Mutating a minibinder against phosphoserine phosphatase

The target is phosphoserine phosphatase from an Actinomycetota bacterium, possibly a single domain of it: MLRDIKLAVFDLDGTLTKPISSWEHLHRHLGTWEANGKDNLVKFLAKEITYDEFAYLDAINWKGTPVTKIKEIAAKIEYINGAELLIRKLKEKGIEIALISGGLSVIAEKVARDFEIKYWWANELVEKNGVLTGEVKVHVSFNGKLIILQKLLKALKIKPDQVISFGDTDGDLCLFQNSGISIAINPISEDVAQAADYVVESFKQVLALKII

The starting minibinder is: MSKLKRKLKKFLERFNELAESYEKNKDDEKLVREVFEIFREYFYYYDFAKESKEEGEIDEDLAKYLEPILDEATFRKVKKLIREIAERIAERR

Predicted complex (target, then binder):
Amino acid sequence: MLRDIKLAVFDLDGTLTKPISSWEHLHRHLGTWEANGKDNLVKFLAKEITYDEFAYLDAINWKGTPVTKIKEIAAKIEYINGAELLIRKLKEKGIEIALISGGLSVIAEKVARDFEIKYWWANELVEKNGVLTGEVKVHVSFNGKLIILQKLLKALKIKPDQVISFGDTDGDLCLFQNSGISIAINPISEDVAQAADYVVESFKQVLALKII
Amino acid sequence: MSKLKRKLKKFLERFNELAESYEKNKDDEKLVREVFEIFREYFYYYDFAKESKEEGEIDEDLAKYLEPILDEATFRKVKKLIREIAERIAERR
């Protein structure tokens, strides 16, 4: 008998979408990676700046960029194999779907629209008059996904052991630790893989496990 | 021994083991990944140790685990090495 799962929580970058960082994806398409984005990442990884400072430093490089350009870049995002099918099967079973992402809202919104996901959070590049202002609203910090999950569980009256979570990075460990079932999809490290109940390379493999 | 002191003791033992192993084999990517993670954890304990020292007395047993973490030469070395590793990670992306 399968566990009584009522909520499936997904990370975005590297989990539902192929790029492991939507911030890096945007840098590369706008030509700002080598000049700025790489150094911003080094500072964050080396603990010289916070996640919020990292987001700010990335966002200021994109001031003045047309929103239409950003949406064109988001439209080219490729999905991890089997993601749409898995989400459809979860919905057919009456399971709520949530997306909690430290990535960019322009991409998260596209994914939520394509997969008809009702509950989603991501970080917002501020726009005014059709262009990016260079400002960012950080709704989801690197280790802040748990607060959002806890609020959602309370609102939906769902217990942690009724959650299945999907992720690929250290930022997802808090979700894994507060879920009944945790799935690492293409995890970035052995530590992330060891923290999950299952490790897969595609969502087709999740369907083959028959745990849902 | 309190849970905190036990965590600090295990951290220090693993930190020293990984740092020593890293000096011997900087090209082992699995080792470098573990070293990167323990160096990032070092900064968490460094901030904790610094705040604890500033806010009040540290009991004598706790102090023996915090003093190695607060060592200035260690801090500078970890800061340099974690940046070198971060640059390698970013270059591969």
């Amino acid at each position: 008998m399968l566990r009584d799962i009522k909520l499936a929580v997904f990370d975005l970058d590297g989990t539902l979408t192929k790029p492991i960082s939507s911030w890096e994806h945007l840098h590369r398409h706008l030509g700002t990676w080598e000049a700025n984005g790489k150094d911003n990442l080094v500072k964050f990884l080396a603990k010289e700046i916070t996640y919020d400072e990292f987001a700010y430093l990335d966002a200021i490089n994109w001031k003045g960029t047309p929103v239409t350009k950003i949406k064109e870049i988001a439209a080219k995002i490729e999905y991890i194999n089997g993601a749409e099918l898995l989400i459809r099967k979860l919905k057919e079973k009456g399971i709520e779907i949530a997306l909690i992402s430290g990535g960019l809202s322009v991409i998260a919104e596209k994914v939520a629209r394509d997969f008809e996901i009702k509950y989603w959070w991501a970080n917002e590049l501020v726009e005014k008059n059709g262009v990016l202002t260079g400002e960012v609203k950080v709704h989801v910090s690197f280790n802040g996904k748990l607060i959002i999950l806890q609020k959602l569980l309370k609102a939906l009256k769902i217990k942690p052991d009724q959650v299945i979570s999907f992720g690929d990075t250290d930022g997802d460990l808090c979700l894994f630790q507060n879920s009944g079932i945790s799935i690492a999809i293409n995890p970035i490290s052995e530590d992330v893989a060891q923290a999950a109940d299952y490790v897969v390379e595609s969502f087709k493999q999740v369907l083959a496990l028959k745990i849902i | 021994m309190s849970k905190l002191k036990r965590k600090l003791k295990k951290f220090l033992e693993r930190f020293n083991e990984l740092a020593e192993s890293y000096e011997k084999n900087k090209d082992d990517e699995k080792l470098v990944r573990e070293v990167f993670e323990i160096f990032r954890e070092y900064f968490y304990y460094y901030d904790f140790a610094k705040e604890s020292k500033e806010e009040g007395e540290i009991d004598e047993d706790l102090a023996k685990y915090l003093e190695p973490i607060l060592d200035e030469a260690t801090f500078r070395k970890v800061k340099k090495l974690i940046r070198e590793i971060a640059e390698r990670i970013a270059e591969r992306r």

Every structure and effect on binding here is a model's prediction, presumably reasonable but never measured.

Trial 1 makes R6K, F36E and A73E. Only F36, on the binder's second helix, has a steady partner, target L45. With these mutations, the binder is expected to bind less tightly, so the starting sequence remains the working design. The model can no longer place the binder reliably. I suspect F36E, which offers a carboxylate to a leucine, though it is not tested alone.

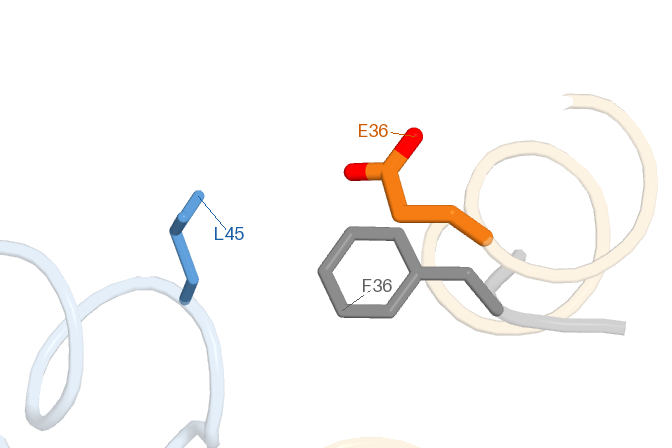
F36E beside target L45, with the old side chain gray, the new one orange and the target's residue blue. The close-ups each come from a single predicted structure, whose polar contacts are dashed; the text goes by what most predictions agree on, which may be fewer bonds.

Trial 2 combines F36Y, F43L and E91Y. The two phenylalanines lie against target L45 and K47 respectively, and E91, on the fourth helix, forms a salt bridge with target K38. Applied to this binder, the set is predicted to be detrimental. Y36 stays on target L45 and hydrogen bonds to its backbone, and L43 still meets target K47, but Y91 only grazes target K38. Binder R40 also loses its own bond to the L45 backbone, and binder I82 leaves target A46. Those losses and the missing salt bridge probably outweigh the new bond.

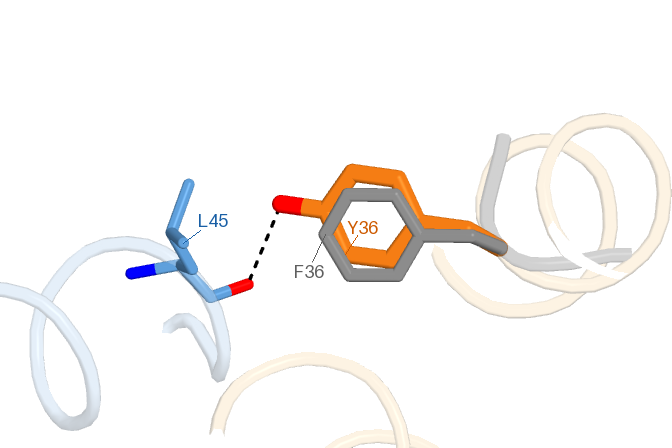
F36Y next to target L45.

Trial 3 makes E37Y and E87A. E37, on the second helix, sits near the similarly charged target D170, while E87, on the fourth, rests on target V42. The variant shows poorer predicted binding. The binder shifts: Y37 lies on target I188 and S189, A87 hardly reaches target V42, and binder K3 and K7 pick up target D197 and A195. Binder R40 lets go of target L45 and K47, so relieving the repulsion may come at the price of a less favorable seating.

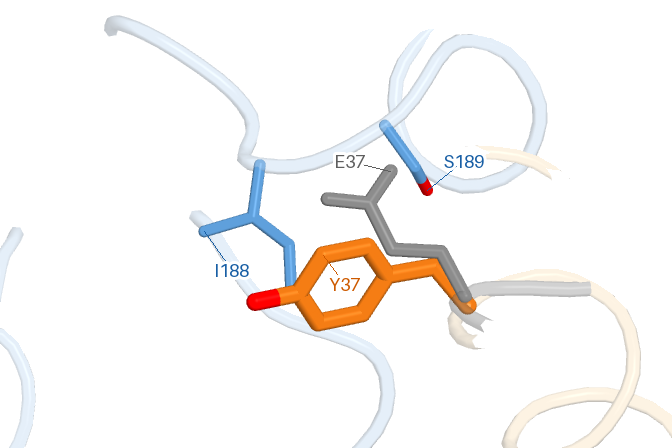
E37Y with target I188 and S189, the old binder superimposed on the new pose.

Trial 4 brings E37A, I82F and E87R, changing the same two glutamates and a fourth-helix isoleucine that touches target A46. Compared with the working design, this binder shows a large loss of predicted affinity. No dependable arrangement emerges. A phenyl ring may be too bulky beside target A46, but the charge changes could matter just as much.

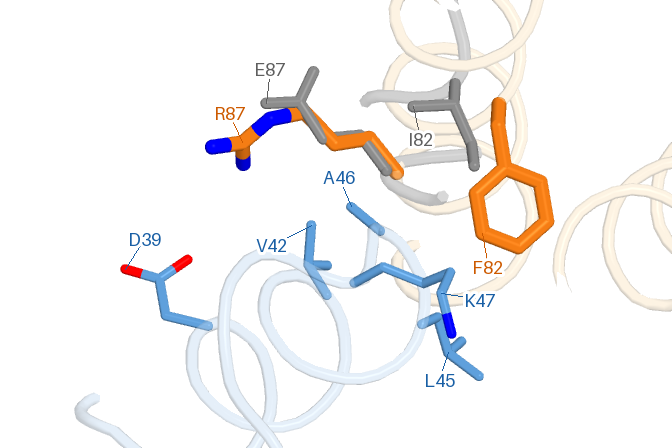
I82F and E87R near target D39, V42, L45, A46 and K47.

Trial 5 makes F43L, A86E and A90N. F43 leans on target K47; along the fourth helix, A86 nestles among target V42, L45 and A46, and A90 meets target L41. With these mutations, the binder is expected to bind far less tightly, and its placement becomes uncertain. Larger, polar side chains at the alanine sites would have to shed water against a greasy surface, which seems the likeliest cost.

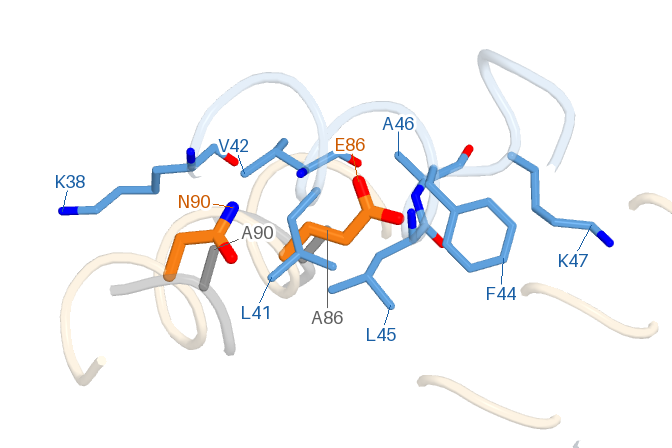
A86E and A90N facing target L41, V42, L45 and A46.

Trial 6 pairs F36E with I89L, on the fourth helix. Both original residues touch target L45. The pair is predicted to be strongly detrimental to binding. As in trial 1, a variant carrying E36 finds no settled position, which adds to the suspicion that charge is unwelcome beside this target leucine.

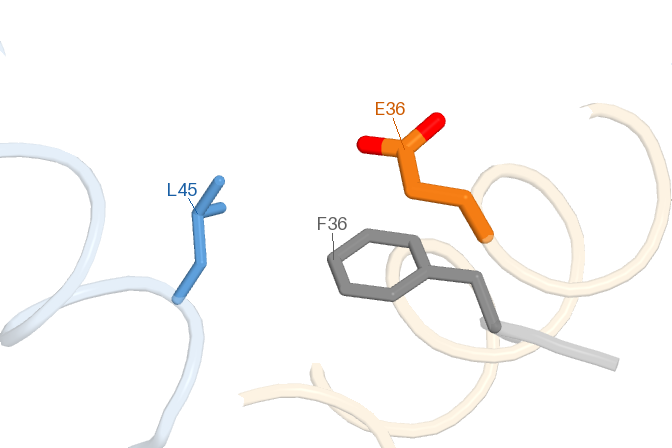
F36E alongside target L45.

Trial 7 makes I58L and A90V. I58 is a loop residue with no lasting target contact, and A90 touches only target L41. The variant shows better predicted binding and becomes the working design. V90 reaches target W33, K38, L41 and V42, although binder I89 eases away from target L45. Since L58 stays out of the interface, the gain plausibly comes from valine filling a largely nonpolar hollow that alanine leaves partly empty.

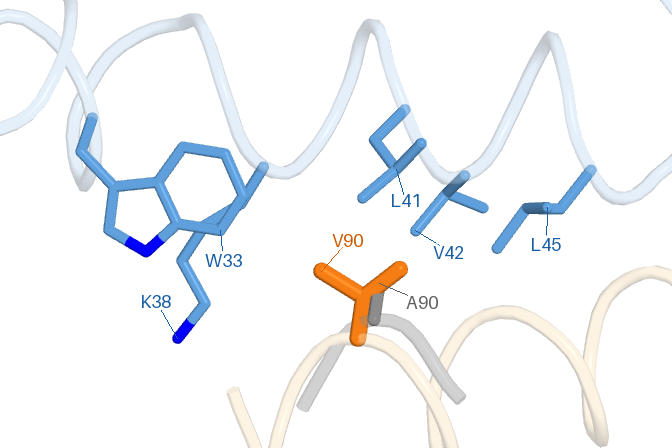
A90V among target W33, K38, L41, V42 and L45.

Trial 8 combines E37K, I89L and V90Y. E37 now lies near target D170 and D191, I89 just brushes target L45, and V90 occupies the hollow by target W33. Relative to the working design, the computed affinity falls steeply. The model offers no trustworthy complex. Lysine ought to suit the acidic neighborhood, so my first guess is that tyrosine overfills the hollow.

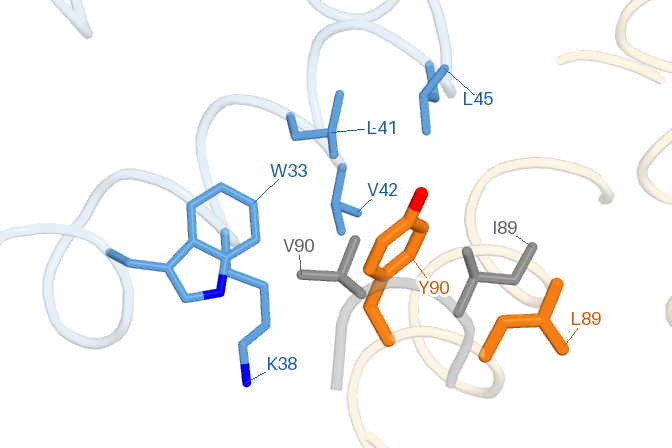
V90Y and I89L with target W33, K38, L41, V42 and L45.

Trial 9 makes I82K, I89W and V90L, all on the fourth helix, where the old residues respectively touch target A46, skim target L45 and fill the hollow. With these changes, the binder is expected to bind much less tightly. It has no well-defined placement, perhaps because added bulk and a new charge keep the helix from lying close to the target.

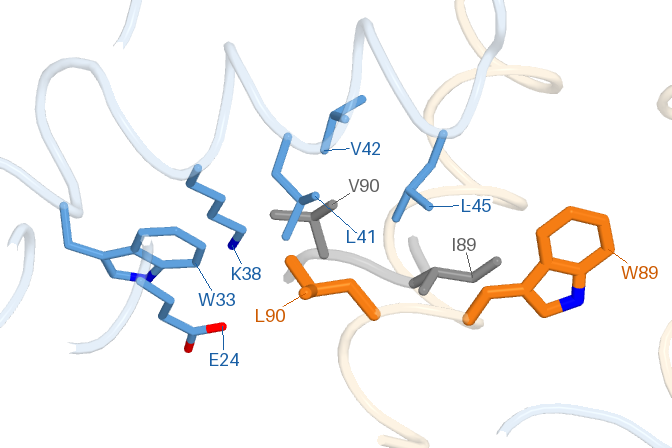
V90L and I89W near target E24, W33, L41, V42 and L45.

Trial 10 introduces K7N, F36R and R83Q. K7, on the first helix, has no regular partner, and F36 covers target L45. R83, on the fourth helix, forms salt bridges with target D39 and E48 while lying across V42 and A46. Together the mutations are predicted to be very detrimental, and the docking is unreliable. Glutamine cannot replace those ion pairs, and arginine again puts charge beside target L45; either could be responsible.

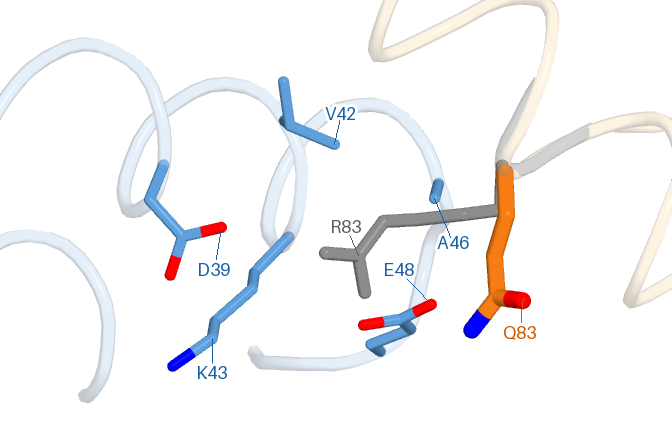
R83Q with target D39, V42, K43, A46 and E48.

Trial 11 makes A19M, R40N and I85V. Neither A19 nor I85 holds on to the target. R40, on the second helix, hydrogen bonds to the backbone of target L45 but also presses against the positively charged target K47. The variant shows better modelled binding, and all three mutations pass into the working design. N40 hydrogen bonds to target K47. Exchanging a repulsive neighbor for a neutral polar partner is a reasonable explanation, though the other two changes may contribute.

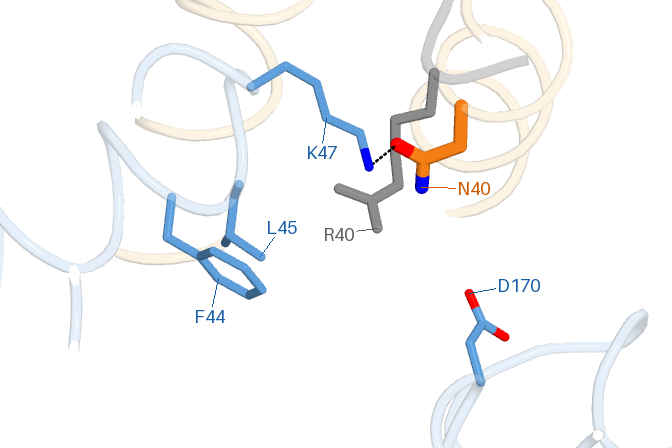
R40N near target F44, L45, K47 and D170.

Trial 12 combines F43M, R83L and A86I. F43 touches target K47, R83 pairs with target D39 and E48, and A86 fits against target V42, L45 and A46. Against the working design, this binder shows a large drop in expected affinity. No convincing complex forms in the model. Leucine gives up the salt bridges, and isoleucine probably needs more room than position 86 has.

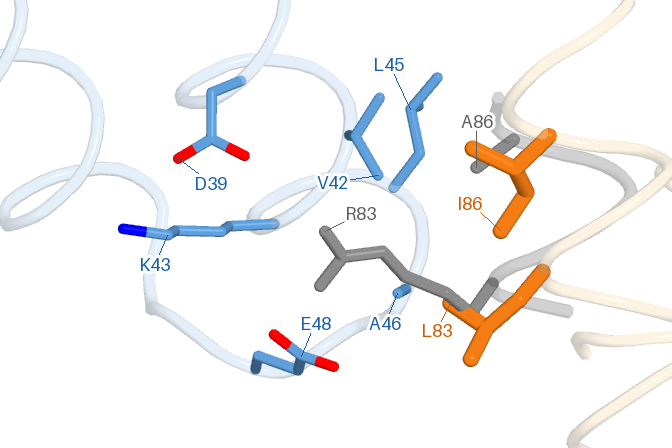
R83L and A86I opposite target D39, V42, L45, A46 and E48.

Trial 13 makes R14K, F39L and K64P, on the first, second and third helices, at sites with no persistent target contact. With these mutations, the binder is expected to bind more tightly, and it becomes the working design. The new residues do not engage the target either, though binder I82 now reaches target K47. The contacts do not really explain the gain; a subtle adjustment of the helices is possible.

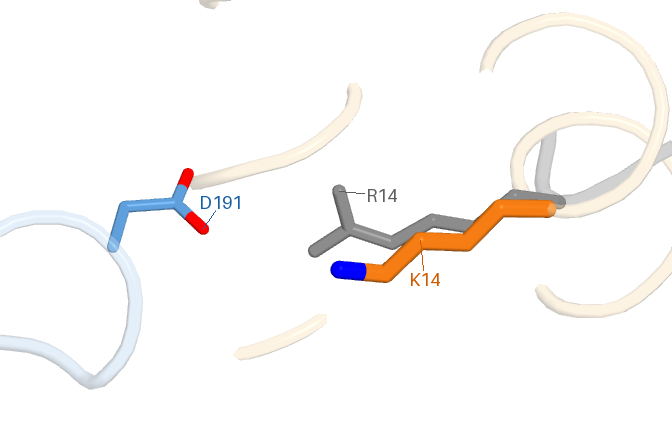
R14K shown with target D191.

Trial 14 brings F36I, I82F and V90M. F36 rests on target L45, I82 on target A46 and K47, and V90 in the hollow. Applied to the working design, the set is predicted to be highly detrimental. The binder's position is left unresolved even though all three sites remain hydrophobic, which suggests that shape matters here as well as greasiness.

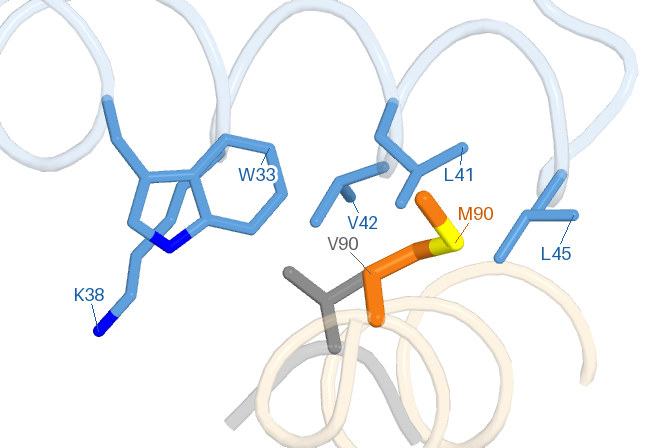
V90M among target W33, K38, L41, V42 and L45.

Trial 15 makes F36G, E37M and E87A. F36 and E87 contact target L45 and V42 respectively, while E37 now hydrogen bonds to target S189, close to D191. The variant shows poorer computed binding. M37 lies against target S189 without the hydrogen bond, A87 keeps target V42, G36 has no stable contact, and binder I82 slips off target K47. Losing the ring over target L45 is a likely cost, and glycine may also loosen the helix.

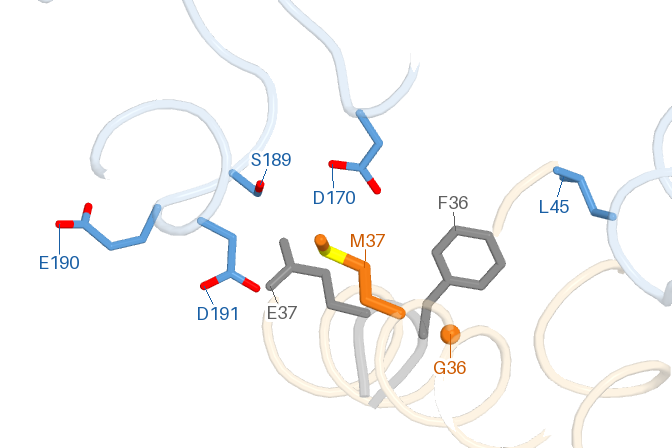
E37M and F36G with target L45, D170, S189, E190 and D191.

Trial 16 combines F36A, V90A and R93K. Besides the residues on target L45 and in the hollow, this changes the binder's terminal arginine, which lies against target I20, E24 and L41, forms a salt bridge with E24, and hydrogen bonds through its backbone to target R28. Compared with the working design, the predicted loss of affinity is large. A36 and K93 have no steady partners, and A90 retains only target L41. New contacts elsewhere, including a salt bridge from binder K14 to target D191, apparently cannot compensate. Positive charge alone does not seem to reproduce the arginine's fit.

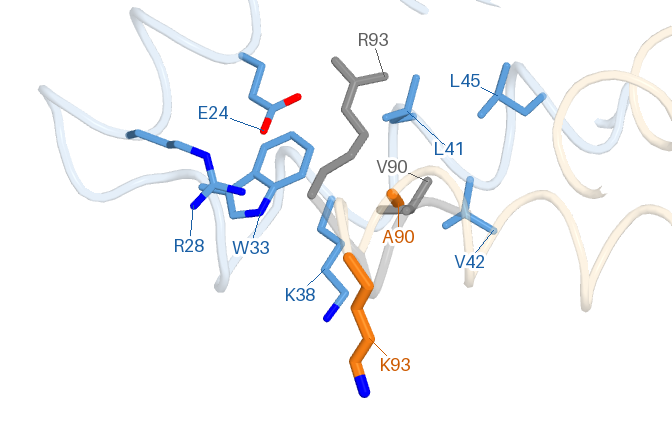
V90A and R93K near target E24, R28, W33, K38 and L41.

Trial 17 makes R33H, E37R and A86I. R33, on the second helix, lies along target I188 and bonds to its backbone, E37 bonds to target S189, and A86 touches target L45 and A46. With these mutations, the binder is expected to bind far less tightly. The model cannot settle on a geometry. Every variant that enlarges A86 has behaved this way, pointing to crowding, though disturbing the bonds to the target loop could also contribute.

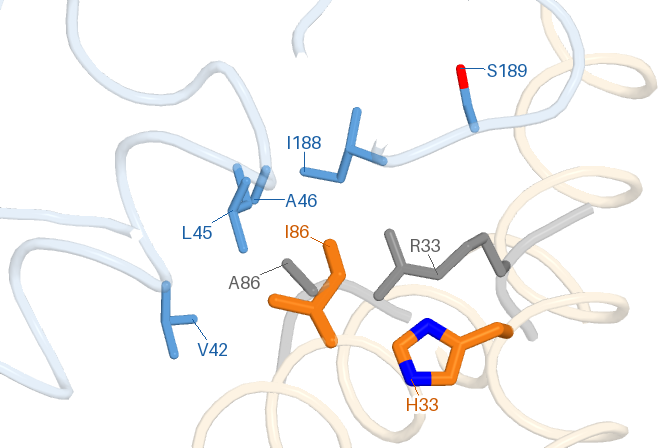
A86I and R33H with target V42, L45, A46, I188 and S189.

Trial 18 introduces E37S, D71S and I82L. E37 bonds to target S189 near D191, D71 sits in a loop with no consistent partner, and I82 touches target A46 and K47. The set is predicted to be roughly neutral for binding, and the working design is kept. S37 hydrogen bonds to target D191, and L82 preserves the isoleucine's contacts, so these look like even exchanges.

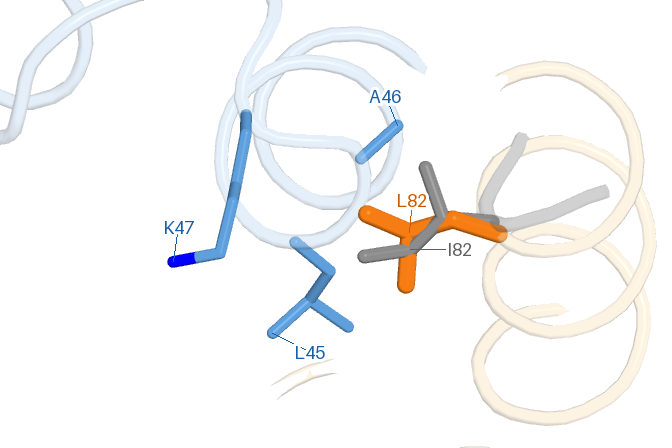
I82L beside target L45, A46 and K47.

The best design overall comes from trial 13 and carries R14K, A19M, F39L, R40N, I58L, K64P, I85V and A90V. It is predicted to bind far better than the start, with a confidently modelled interface: MSKLKRKLKKFLEKFNELMESYEKNKDDEKLVREVFEILNEYFYYYDFAKESKEEGELDEDLAPYLEPILDEATFRKVKKLIREVAERIVERR

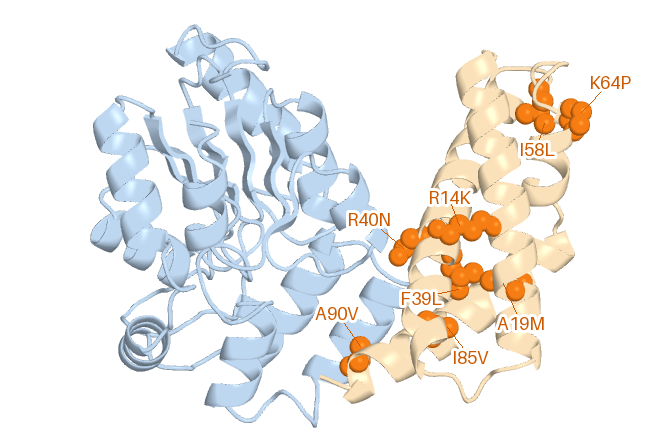
The whole final complex, with the target pale blue, the binder pale orange and side chains that differ from the start as orange spheres.

The predictions favor a close nonpolar fit along the target helix bearing L41, V42, L45 and A46. On the binder, that means phenylalanine at 36, isoleucine or leucine at 82, a small alanine at 86 and a compact valine at 90, reaching toward target W33. Binder F43 and E87 extend the packing onto target K47 and V42.

Around that patch, they favor matched polar partners: binder R83 with target E48, binder E91 with target K38, binder R93 with target E24, and a neutral hydrogen bonder at 40 facing target K47. Binder R33 and E37 hold the target loop at I188 and S189, and serine appears acceptable at 37.

Because the mutations come in groups, individual blame remains an inference. Still, the predictions argue against charge or a very small residue at binder position 36, an aromatic ring at 82, anything larger than alanine at 86, polar or bulkier replacements for valine at 90, and giving up the salt bridges made by 83, 91 and 93.